The target was a bacterial TfoX N-terminal domain-containing protein, possibly just one domain of it: MFGGVGLYRGDLFFAIVARDVLYLKVDDETRGSFERIGSRPFRPYPDRPGSMQYYDVPLAVLEDADDLLRRARGAVAAAQRGGEKKSTRRRR

The starting binder was a nanobody: QVQLQESGGGLVQAGGSLRLSCAASGSNLSDGLSGWYRQAPGKQREFVAISIDKTSLYAGSVKGRFTISRDNAKNTVYLQMNSLEPEDTAVYYCNVLSPEGAYWGQGTQVTVSA

A model of the two together, with the target as the first chain:
């Protein structure tokens, strides 16, 4: 639908890969750390207004495995806080 | 507990190929991220490739020459390295994010001679 692949840890939707770019879930607690490095939010439909609270992971972060791992764990935590898991009964 | 065992490194002449393997135990690789990093002498460790579900990301310097793949039945991630150059000489590390945590292999040496 949004031209990318959603990534889950269990039922938690925490990341997107689209057009060779990794995006990680953020919330009010973590968004600032992405904005400080110039990351931008994912736009599921580039020719329409609107974005998702998933911010791009720049090459500098990809090349710093410890930072990438830290940010990925932060994305799972942000998904947990935001209730991205709407219902456990929805799993098959 | 998750354990990673890398293999497949060695000495190869420029233009040659190697296939690295990373066998995981204690966790299912299909549930997360797995990838390869490398570190050359005197340099910072750098990203090489990540396998994410049905897609992959590559460092620009290896795109088109290296291919990451996964065999879920063997719980193993691979890095096929073609058209090797001396600049590819490094210790290659397997990395896995799983539900239990983040894990690293011990590394396997790849040496590409001119």
């Amino acid at each position: 639908m949004f031209g990318g692949v959603g990534l889950y840890r269990g039922d938690l939707f925490f990341a997107i890969v689209a057009r060779d770019v990794l995006y990680l879930k953020v919330d009010d607690e973590t968004r600032g750390s992405f904005e400080r490095i110039g990351s931008r939010p994912f736009r599921p439909y580039p020719d329409r207004p609107g974005s998702m609270q998933y911010y791009d992971v720049p090459l500098a972060v990809l090349e710093d495995a410890d930072d990438l791992l830290r940010r990925a764990r932060g994305a799972v935590a942000a998904a947990q806080r935001g209730g991205e898991k709407k219902s456990t009964r929805r799993r098959r | 507990q998750v354990q990673l065992q890398e293999s497949g490194g060695g000495l190869v002449q420029a233009g040659g190929s190697l296939r690295l393997s990373c066998a995981a135990s204690g966790s299912n690789l299909s549930d997360g991220l797995s990838g390869w990093y490398r570190q050359a002498p005197g340099k910072q460790r750098e990203f090489v490739a990540i396998s994410i579900d049905k897609t992959s990301l590559y460092a620009g310097s290896v795109k088109g020459r290296f291919t990451i793949s996964r065999d879920n039945a063997k719980n193993t991630v691979y890095l096929q390295m073609n058209s090797l150059e001396p600049e590819d000489t490094a210790v290659y590390y397997c990395n896995v994010l799983s539900p239990e945590g983040a894990y690293w292999g011990q590394g396997t040496q790849v040496t590409v001679s001119a």

Residues are numbered sequentially along each chain, without an antibody numbering scheme. All structures here were computed, and the effects on binding are estimates that no experiment has checked.

The site had a helical side, including target L62, A65, L68, L69 and A72, and a strand side, including V5, L7, F14, V17 and L22. Alongside these nonpolar residues lay the target's charged R9, D20, E63 and R73. At the start, the nanobody's CDR2 loop covered the strands, while CDR3 and framework residues Y37, F47 and W104 met the helices. Each design was made from the best one so far, called the parent sequence, and compared with it.

The first design made L97N+P99E in CDR3, where L97 rested against target L69 and P99 grazed target R9. The pair was predicted to be advantageous and entered the parent sequence. N97 still met L69, E99 lightly touched target R73, and binder L33, I50 and I52 gained contacts with target L68, L62 and F14, respectively. The nanobody may have settled more closely onto the nonpolar surface, though this design could not separate the two changes.

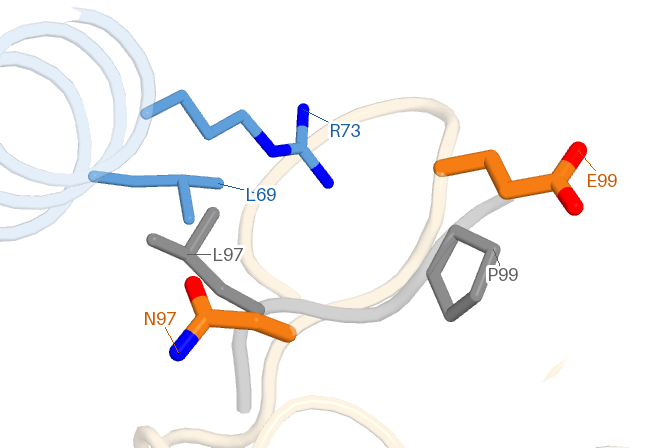
L97N+P99E near target L69 and R73, with the old binder laid onto the new pose, old side chains in gray, new ones in orange and target residues in blue. These views use one predicted model apiece and draw its polar contacts as dashes; the description keeps to bonds found in a majority of the models.

D53E+L57D altered CDR2. D53 lay against target L7 and hydrogen-bonded to the backbone of Y8, while L57 covered target V17 and L22. By the model, this design was far less likely to bind. It had no reliable placement on the target, so its contacts could not be read. Putting a carboxylate against nonpolar side chains is one plausible cost.

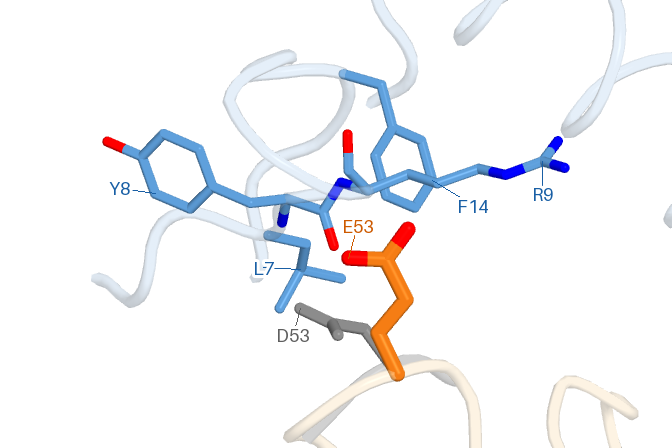
D53E laid onto the parent's pose, beside target L7, Y8, R9 and F14.

T55F replaced a CDR2 threonine that sat against target L7 and V17. The change was predicted to be severely damaging. Again no dependable bound arrangement emerged. Phenylalanine suits such neighbors chemically, so the likelier trouble was a ring too large for the space.

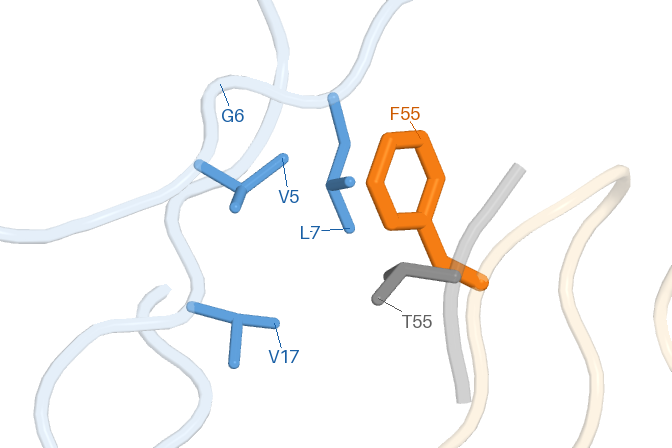
T55F laid onto the parent's pose, beside target V5, G6, L7 and V17.

T55A put a methyl group at that same spot beside target L7 and V17. This design was expected to be a stronger binder and became the parent sequence. A55 kept both contacts, and its neighbor K54 now reached target V5. Together with the phenylalanine result, this suggested that a small residue lets the loop lie closer to the strands.

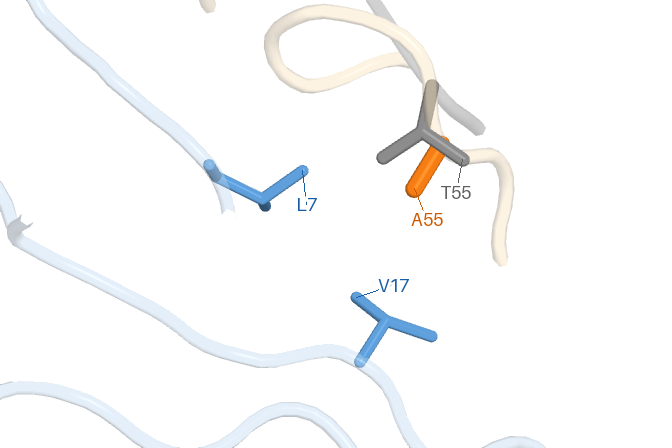
T55A with target L7 and V17.

Next came L33F+D53I. In CDR1, L33 touched target L68 and L69, while D53 met target L7 and the Y8 backbone. The model made binding much less likely. F33 retained the leucine's partners, but I53 touched target F14 instead of L7 and made no hydrogen bond. Losing that polar attachment may have mattered, although the ring at 33 could also have contributed.

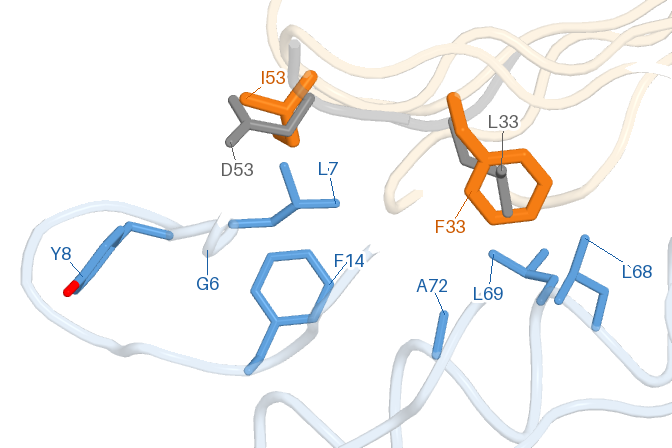
L33F+D53I among target L7, Y8, F14, L68 and L69.

L33Q+G101A changed the same leucine on target L68 and L69, plus a CDR3 glycine that brushed target L69 and R73. A weaker binder was expected. Q33 held only L68, and A101 remained as marginal as the glycine. A polar amide was probably a poorer match for the target's leucines, though its effect was not isolated.

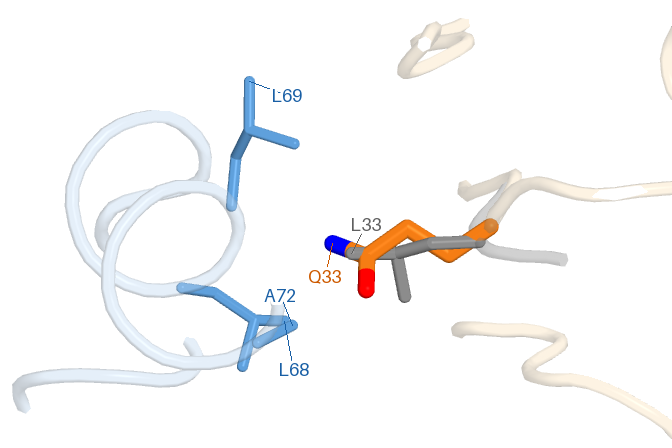
L33Q with target L68, L69 and A72.

N97L restored the original leucine where the asparagine touched target L69. The reversal was predicted to be damaging. L97 still met L69, and binder K63 gained target D20, but binder L33 lost target L69, Y37 lost A65 and I50 lost L62. This single change supported asparagine at 97, perhaps because it lets the surrounding residues sit better on the helices.

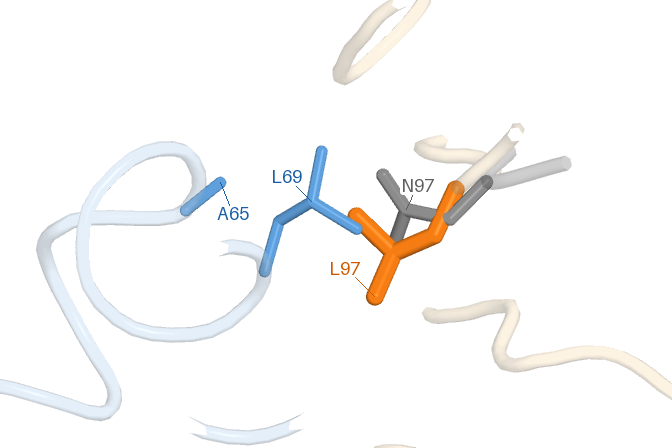
N97L beside target A65 and L69.

In L33V+I50L, the old L33 contacted target L68 and L69, and CDR2's I50 contacted target L62 and L68. The result was expected to be a much weaker binder. V33 had no consistent partner, L50 kept only L68, and binder F47 and I52 lost target L59 and L22. A new salt bridge from E99 to target R9 did not compensate. Both changes preserved hydrophobicity, so reach and shape seemed to matter.

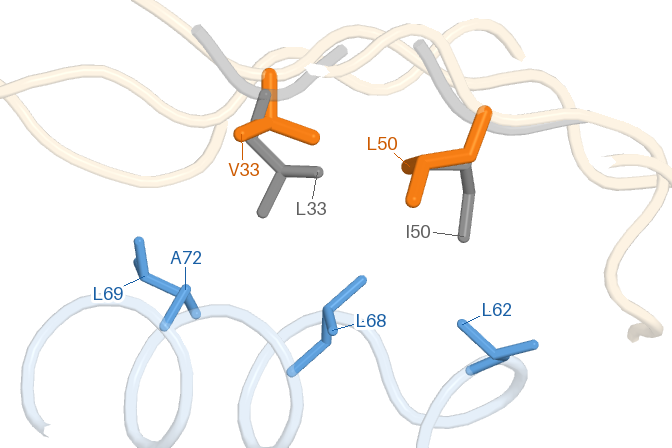
L33V+I50L with target L62, L68, L69 and A72.

G32L+L57V replaced a CDR1 glycine with no lasting target contact and a leucine then lying against target D20 and L22. The design was more likely to bind, by the model, and both changes were carried forward. L32 reached target R9 and F14, V57 met target V17, and binder D31 formed a salt bridge with R9, though some contacts elsewhere disappeared. The added nonpolar surface in CDR1 offered a reasonable explanation, but the valine may have shared the credit.

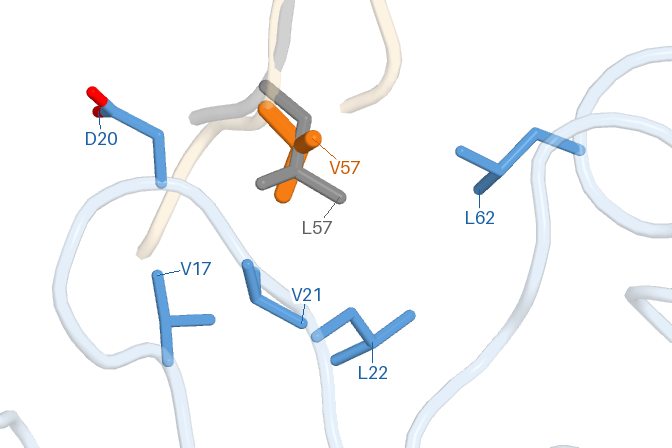
L57V near target V17, D20, L22 and L62.

D53S shortened the aspartate, which in this parent touched target L7 and F14. The change was predicted to be tolerated, with no clear gain, so the parent sequence kept D53. S53 preserved both contacts and hydrogen-bonded to the target's Y8 backbone, while binder S30 bonded to target R9. Apparently a small polar residue could serve here without a negative charge.

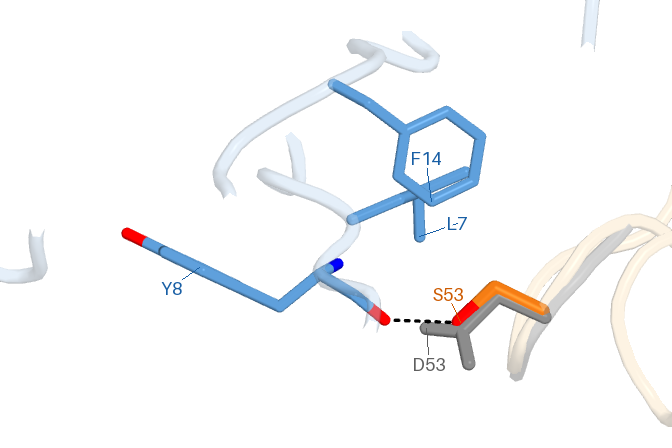
D53S with target L7, Y8 and F14.

D53Q+N97L changed that aspartate on target L7 and F14 along with the asparagine on target L69. Binding became less likely in the model. Q53 touched L7 and bonded to the target's Y8 backbone, and L97 spread across target A65, L68 and L69. However, binder L32 lost target R9 and F14, and D31 lost its salt bridge. As in the earlier reversal, leucine at 97 came with losses elsewhere, which may have outweighed its local packing.

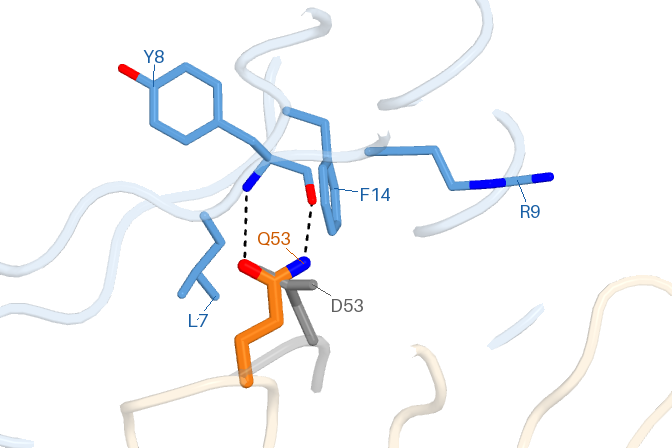
D53Q beside target L7, Y8, R9 and F14.

L32N+L33W exchanged adjacent CDR1 leucines, the first on target R9 and F14 and the second on target L68 and L69. This pair was predicted to be highly damaging. W33 reached target F14, L68 and A72, but N32 found no stable contact, and binder I50 and I52 lost L68 and F14. The bulky indole may have displaced its neighbors just as position 32 gave up its nonpolar surface.

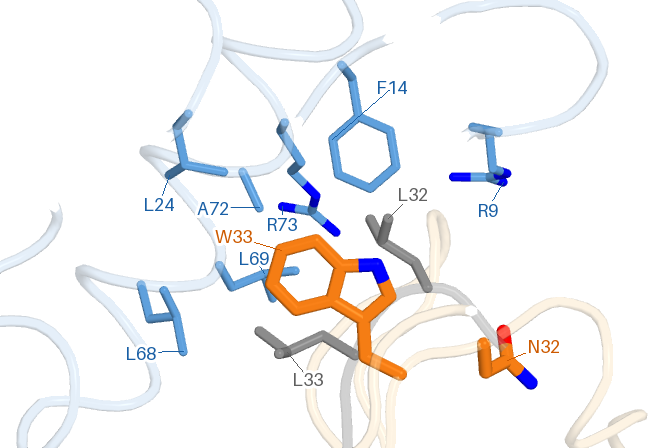
L32N+L33W among target R9, F14, L68, L69 and A72.

L33Y+G101D replaced the leucine on target L68 and L69 and a CDR3 glycine that by then had no regular partner. Expected to be a stronger binder, it became the parent sequence. Y33 covered target L68, L69 and A72 and hydrogen-bonded to the L69 backbone. D101 bonded to target R73 through its own backbone, and binder L32 gained A72 and R73, although D31's salt bridge was lost. Tyrosine's hydroxyl could explain why this design fared differently from those with phenylalanine or tryptophan, but an acid near R73 may also have helped.

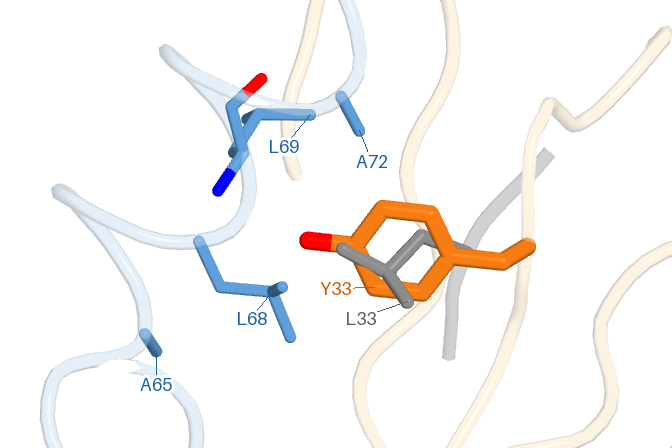
L33Y with target A65, L68, L69 and A72.

D53Y+A55S returned to CDR2, where D53 touched target L7 and Y8 and bonded to the Y8 backbone, and A55 met target L7 and V17. By the model, it was far less likely to bind. Y53 kept Y8 without the hydrogen bond, S55 kept only L7, and binder Y33 lost its bond to target L69. A large ring at the strands may have shifted the binder enough to disturb the helical side too.

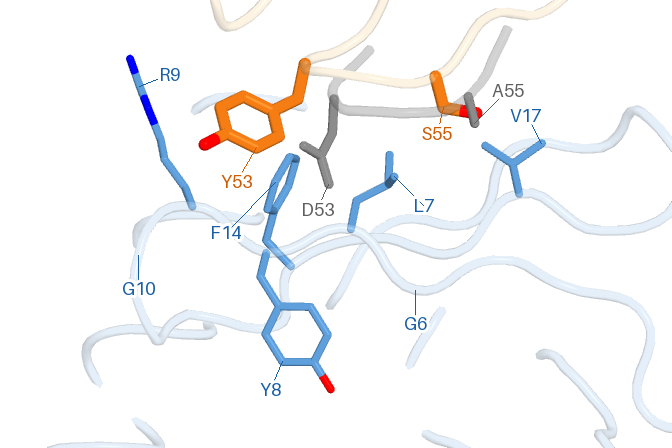
D53Y+A55S near target L7, Y8, F14 and V17.

Y33W+D53Q changed two residues that bonded to the target's backbone, Y33 at L69 and D53 at Y8. A much weaker binder was expected. Q53 preserved its bond, but W33 made none and touched only target L68 and A72, while binder L32 lost target R73 and V76. The losses pointed toward a disturbed CDR1, without clearing the longer side chain at 53.

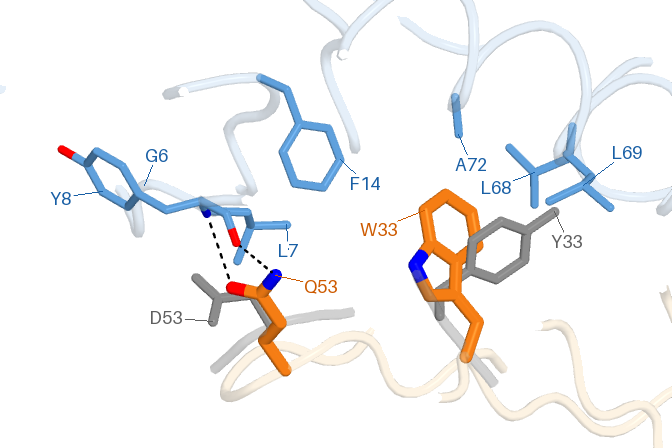
Y33W+D53Q among target L7, Y8, L68, L69 and A72.

K54H replaced a CDR2 lysine that lay against target V5 and hydrogen-bonded to the G6 backbone. It was predicted to be tolerated, leaving the parent sequence unchanged. H54 gave up those contacts for a hydrogen bond to R90 in the target's basic tail, possibly an even trade.

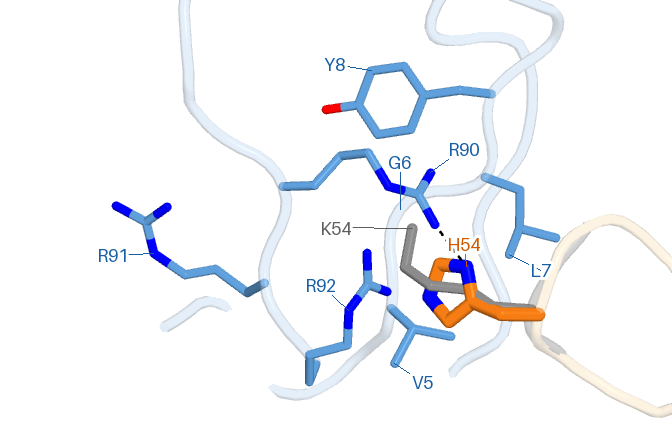
K54H with target V5, G6 and R90.

The best design overall carried G32L+L33Y+T55A+L57V+L97N+P99E+G101D. It had a confidently predicted interface and, by the model, was far more likely to bind than the starting nanobody.

Its sequence was: QVQLQESGGGLVQAGGSLRLSCAASGSNLSDLYSGWYRQAPGKQREFVAISIDKASVYAGSVKGRFTISRDNAKNTVYLQMNSLEPEDTAVYYCNVNSEEDAYWGQGTQVTVSA

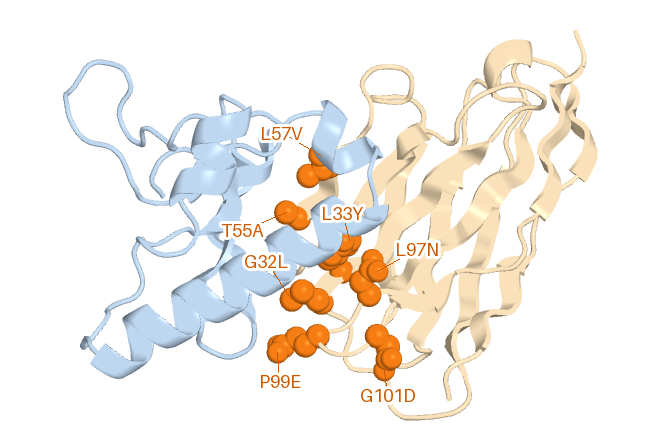
The whole final complex, with the target in pale blue, the binder in pale orange and side chains that differ from the start as orange spheres.

On the helical side of this target, the predictions favored a nonpolar residue at binder position 32, where leucine spanned target F14, A72, R73 and V76, and a tyrosine at 33 that combined packing with a backbone hydrogen bond. The unchanged framework aromatics Y37, F47 and W104 covered target L62, E63 and A65. In CDR3, asparagine was preferred to leucine at 97, and the acidic E99 and D101 lay by target R9 and R73. The residues at 32, 33, 99 and 101 all arrived in paired changes, so their individual worth remained uncertain.

At the strands, the predictions favored a compact CDR2: isoleucine at 52 against target L7 and F14, a short polar aspartate or serine at 53 by the target's Y8 backbone, and alanine at 55. They argued most directly against a large ring at 55 and leucine at 97. From paired changes, they also cautioned against larger residues at 53, an acid at 57, a polar residue at 32, and side chains at 33 that lose hold of target L69.